# Substitutions in a minibinder against a NifU family protein

The target, a NifU family protein from an Actinomycetes bacterium: MSEQATLIEGNLTDLSTALAADGYRLSVADVSAHGLRLDIEALSDACPDCLVPPPVMETIVRAAIPDADRFTTIDITYPEAATTHG

The starting binder, 91 residues long: MEALRRMLALLNRDEVTPADLDELERLAERIEDAAMRRRIWRAMGMPVKKDGRLAPLAVLALLDENGRVSRRIWREYARRGRRAVRELLAQ

The site combines a largely hydrophobic helical surface with a loop running through target D49, C50, L51 and V52. From the binder's fourth helix, P56 rests on target A18, L57 on L51, V52 and I60, L60 on L15 and I60, and A61 on I60. In the binder's loops, P47 covers target C50 and V52, A55 meets C50, and E65 meets A63. Binder R38 and K49 form salt bridges with target D49 and D22, respectively.

All structures and binding effects here are computed, not measured. Each step modifies the best design so far, the incumbent, and is compared with it.

## Step 1: L57V + E65A

Due to L57V + E65A, the predicted interaction is greatly reinforced. Where leucine pressed against target L51, V52 and I60, the shorter valine lightly touches L15, A18, L19, C50, V52 and I60. Alanine at 65 keeps the contact with target A63. A smaller residue at 57 may seat the helix better, and losing the glutamate may help against an acidic target, but the effects cannot be separated. Both substitutions are carried forward.

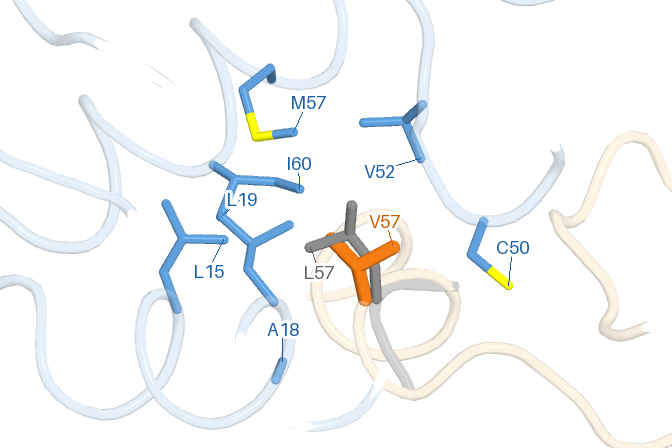
L57V, with the old side chain in gray, the new one in orange, and target residues including L19, V52 and I60 in blue. Here and below, any dashes link polar atoms that lie close in one sampled model; the discussion ignores those that don't recur across predictions.

## Step 2: P47E + A61L

Here P47E + A61L is examined. Predicted binding is sharply diminished, and the binder has no reliable placement. Its P47 lay across target C50, L51 and V52, and its A61 against I60. Glutamate brings negative charge near target D49, while leucine demands more room than a methyl group. Either could be responsible, and the incumbent stays.

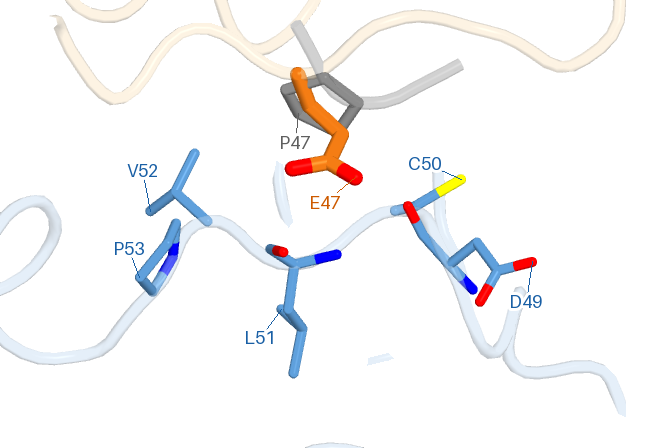
P47E beside target D49, C50, L51 and V52.

## Step 3: V48I + A61G

Carrying V48I + A61G, the binder is predicted to bind much worse than the incumbent, again without a dependable docking geometry. Binder V48 only grazed target D49. Glycine at 61 removes the methyl that met target I60 and tends to loosen a helix, making it a plausible culprit, though the isoleucine is not cleared. Neither is kept.

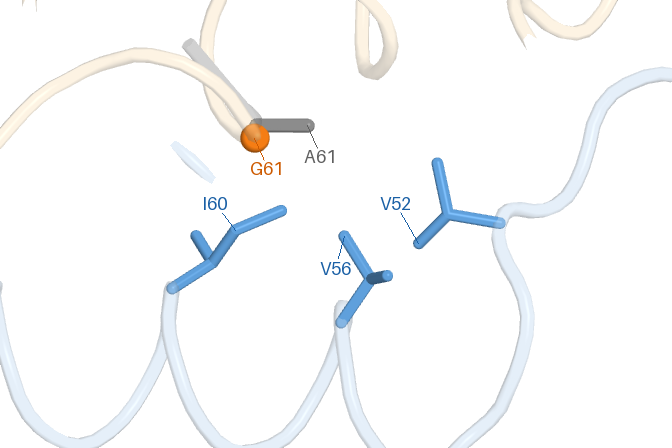
A61G near target V52, V56 and I60.

## Step 4: R71P

R71P in the binder is likely on par with the incumbent in predicted binding. The position lies in the fifth helix, where neither residue makes a lasting target contact. Proline usually disturbs a helix, but any disturbance here apparently spares the interface. The incumbent keeps R71.

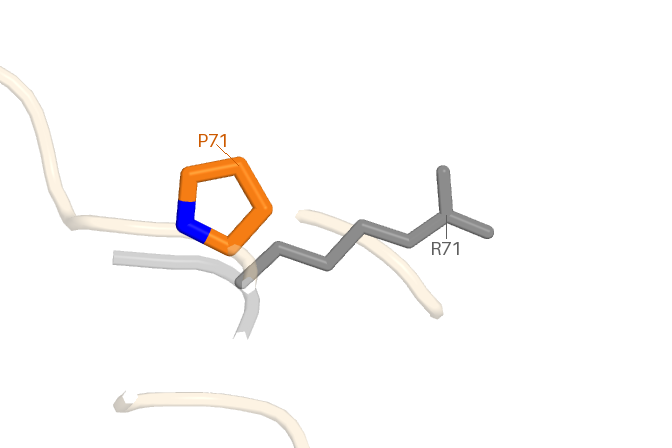
R71P, with no target residue close enough to draw.

## Step 5: L62V

With L62V, the modelled interaction is essentially undisturbed. Although position 62 belongs to the binder's fourth helix, neither leucine nor valine consistently reaches the target, which probably explains the tolerance. L62 remains.

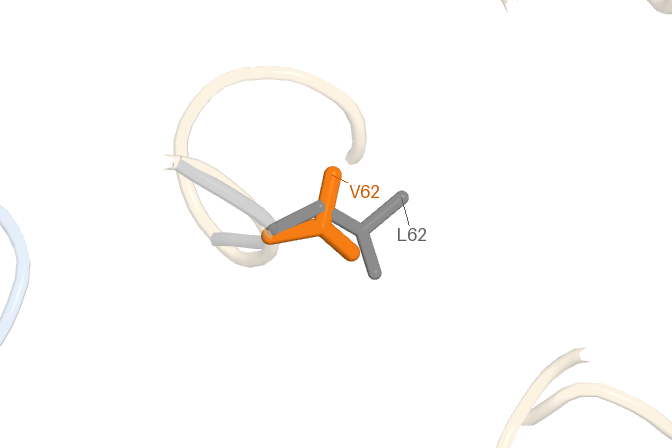
L62V, with no target residue within drawing range.

## Step 6: R42Y + A61S

Here the pair is R42Y + A61S, and predicted binding is diminished by it. In the binder's third helix, R42 skimmed target D49, whereas tyrosine lies against target H85. At 61, alanine's packing on target I60 gives way to glancing contacts with V52, V56 and I60. A hydroxyl among these hydrocarbon side chains may cost more than the ring gains, though neither substitution is isolated. Both are dropped.

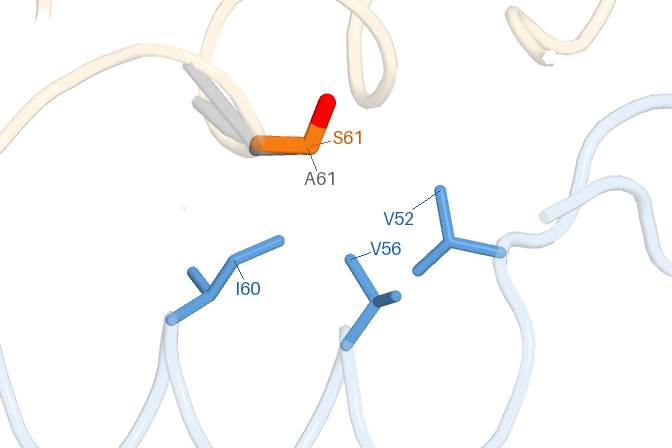
A61S facing target V52, V56 and I60.

## Step 7: K49R

Carrying K49R, the binder is expected to bind better than the incumbent. Arginine preserves this loop position's salt bridge to target D22 and adds packing against target C50. Its longer side chain and flat guanidinium group seem able to serve the carboxylate and the neighboring loop at once. This design becomes the incumbent.

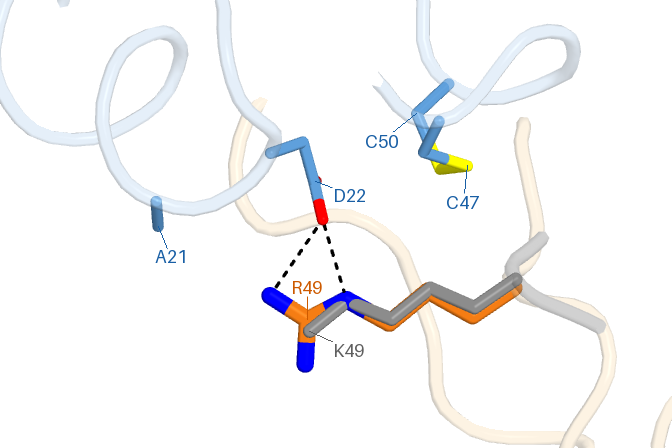
K49R among target A21, D22, C47 and C50.

## Step 8: A55D

A55D likely makes a far poorer binder than the incumbent, and the model finds no convincing complex. The binder's loop alanine sat against target C50. Aspartate would put a larger, charged group into that contact, close to target D22, so crowding, desolvation and repulsion are all plausible costs. A55 stays.

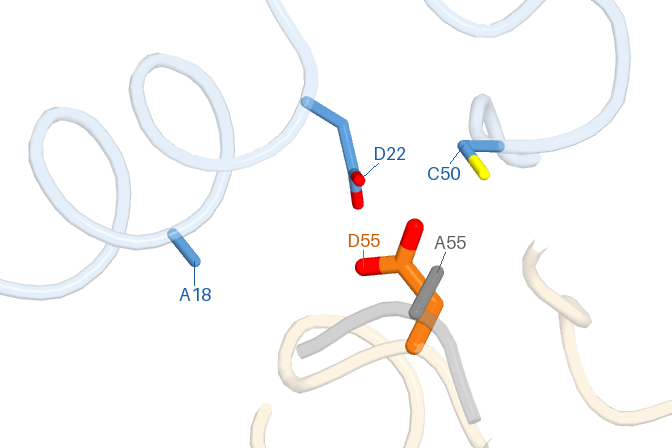
A55D laid onto the earlier design's pose, with target A18, D22 and C50.

## Step 9: V57A + A61L

Due to V57A + A61L, the predicted interaction is severely undermined, leaving the binder's position uncertain. In the incumbent, V57 now nestles against target L19 and V52, and A61 against I60. Shrinking one while enlarging the other evidently does not balance out. A61L also appeared in step 2, which casts suspicion on it without isolating it. The pair is discarded.

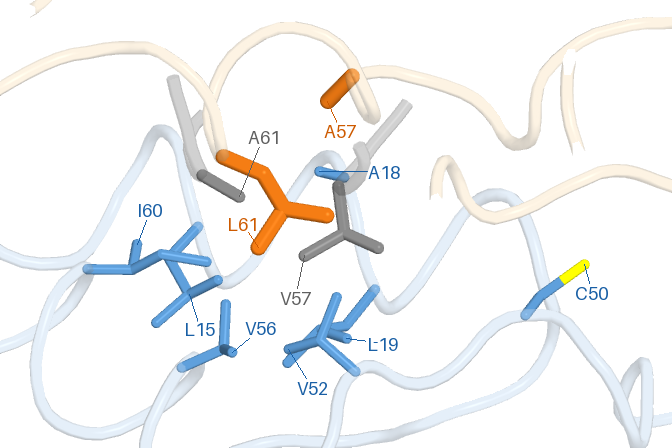
V57A + A61L laid onto the earlier design's pose, near target L19, V52 and I60.

## Step 10: P56L + L60K

Here P56L + L60K is examined. Modelled binding falls steeply, and no trustworthy arrangement emerges. Binder P56 rested on target A18, while L60 covered target L15 and I60. Putting a lysine charge against those two aliphatic side chains looks costly, although the leucine at 56 could contribute. The incumbent is retained.

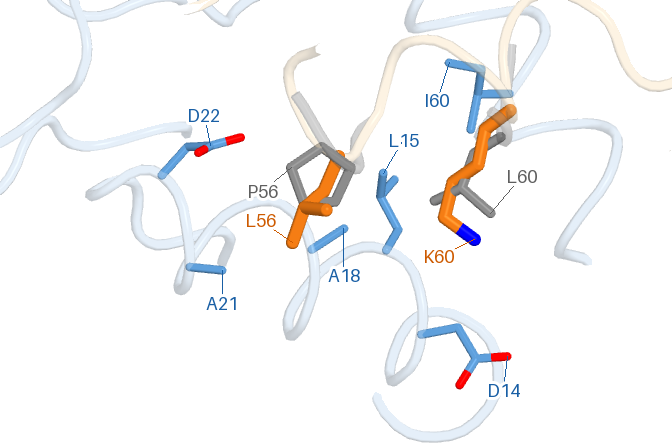
P56L + L60K opposite target L15, A18 and I60.

## Step 11: R49K + A55V

Carrying R49K + A55V, the binder is predicted to bind far worse than the incumbent and has no well-defined position on the target. Binder R49 engaged target D22 and C50, and A55 also met C50. Restoring lysine recreates the step 1 design, which docked, so A55V is the substitution that distinguishes this variant from it. Since both valine and aspartate fare badly at 55, the space beside target C50 is probably tight. Neither substitution is adopted.

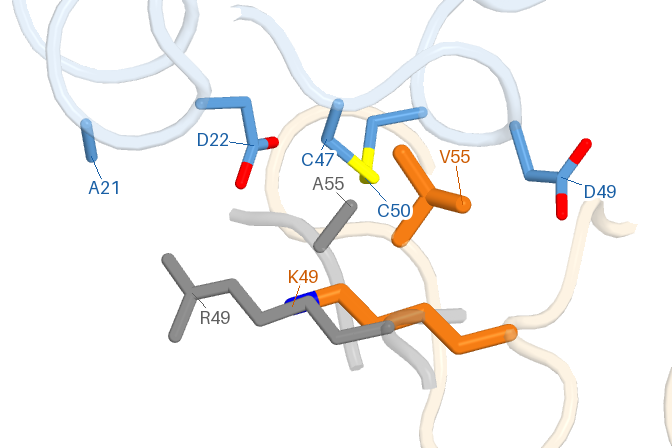
R49K + A55V near target D22, D49 and C50.

## Step 12: R49A + V57D

R49A + V57D likely gives a much poorer binder than the incumbent, with no credible complex predicted. Alanine at 49 cannot form the salt bridge to target D22, and aspartate at 57 puts a carboxylate where valine met target L19 and V52. Either could be damaging, and both are set aside.

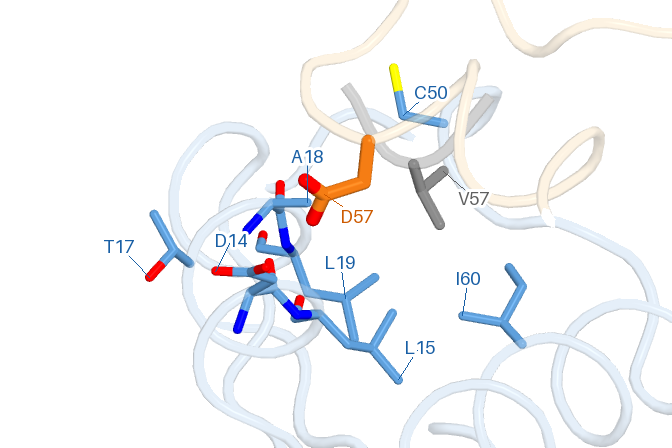
V57D laid onto the earlier design's pose, with target L15, A18, L19 and I60.

## Step 13: R38Y + P47K

Due to R38Y + P47K, the computed interaction is heavily undermined. Tyrosine at 38 brushes target D49, as arginine did in the incumbent. Lysine at 47 keeps proline's contacts with target C50 and V52 and also reaches L51. Elsewhere, however, binder R49 loses target C50 and binder V57 loses target L19. Proline's rigidity may help set the register of the interface, although R38Y could share the blame. The incumbent stands.

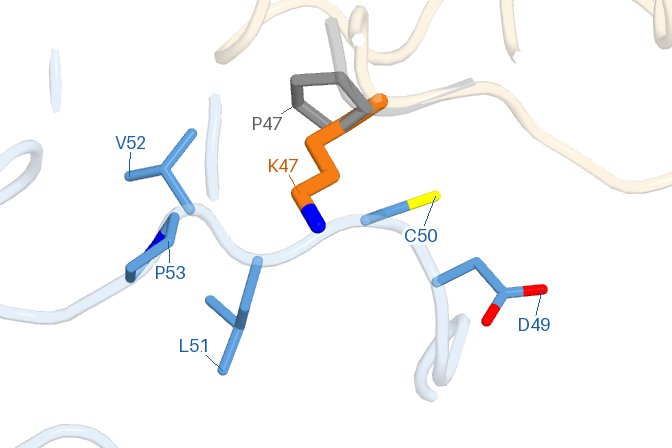
P47K along target C50, L51 and V52.

## Step 14: L60A

Here L60A is examined alone. Predicted binding is strongly diminished by it. The binder's leucine spanned target L15 and I60, but alanine reaches only I60. Together with the lysine variant in step 10, this suggests that the position needs both bulk and hydrophobicity. L60 is kept.

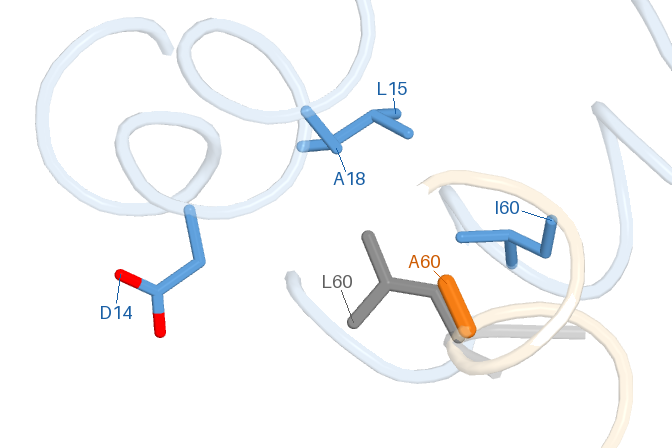
L60A facing target L15 and I60.

## Step 15: R42W + P56R

Carrying R42W + P56R, the binder is predicted to bind better than the incumbent. Position 42 trades a faint contact with target D49 for packing on target H85 and a backbone hydrogen bond to it. Arginine at 56 keeps target A18, extends to A21 and adds a backbone hydrogen bond with D22. Meanwhile, binder R49 picks up target C47, and binder V57 exchanges target L19 for M57.

Both substitutions broaden the interface, so neither can take sole credit. Tyrosine also reached H85 in step 6, where its companion A61S may have masked a benefit. The pair is carried forward.

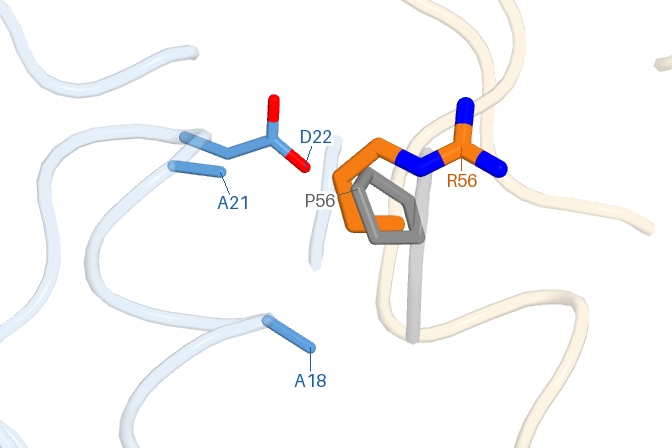
P56R beside target A18, A21 and D22.

## Step 16: E29L + L62V

E29L + L62V likely yields a far poorer binder than the incumbent in the prediction. Neither position holds a target contact before or after, yet the interface shifts. Binder W42 loses its hydrogen bond to target H85, P47 loses target L51, and A65 loses target A63. Binder R49 gains a hydrogen bond to the backbone of target A21, and L60 gains target A18.

L62V was neutral in an earlier design, so suspicion falls on E29L in the second helix, or on the combination. The contacts do not reveal how the effect is transmitted. Both are dropped.

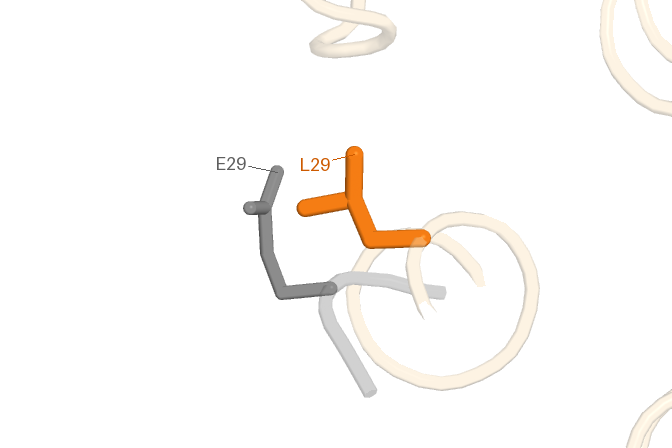
E29L, with no target residue near enough to show.

## What the target wants

The best design comes from step 15 and carries R42W + K49R + P56R + L57V + E65A. It is predicted to bind far better than the starting binder, with a confidently modelled interface.

Its sequence: MEALRRMLALLNRDEVTPADLDELERLAERIEDAAMRRRIWWAMGMPVRKDGRLARVAVLALLDANGRVSRRIWREYARRGRRAVRELLAQ

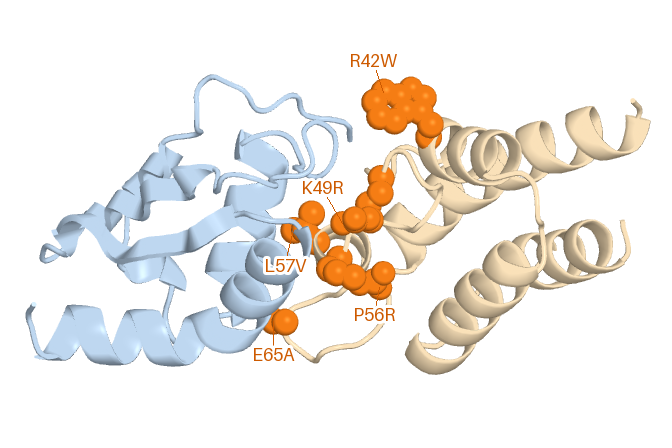
The final complex, with the target pale blue, the binder pale orange, and side chains that differ from the start as orange spheres.

The predictions favor a closely fitted hydrophobic center. Binder position 60 needs a large nonpolar side chain, such as leucine, to span target L15 and I60, and position 55 needs a small one against C50. The best design also has valine at 57 against target V52 and M57, proline at 47 over C50 to V52, and alanine at 61 and 65, although none of these was varied alone.

Around that center, the predictions favor arginine at binder position 49, pairing with target D22 while lying against C47 and C50. Tryptophan at 42 against target H85 and arginine at 56 over A18, A21 and D22 are supported as a pair.

Avoid enlarging binder position 55 or shortening 60. Every variant that put a charge at 47, 55, 57 or 60, or replaced A61, also lost predicted binding, though most carried a second substitution. Even positions away from the target deserve caution, since changing them can shift the modelled interface.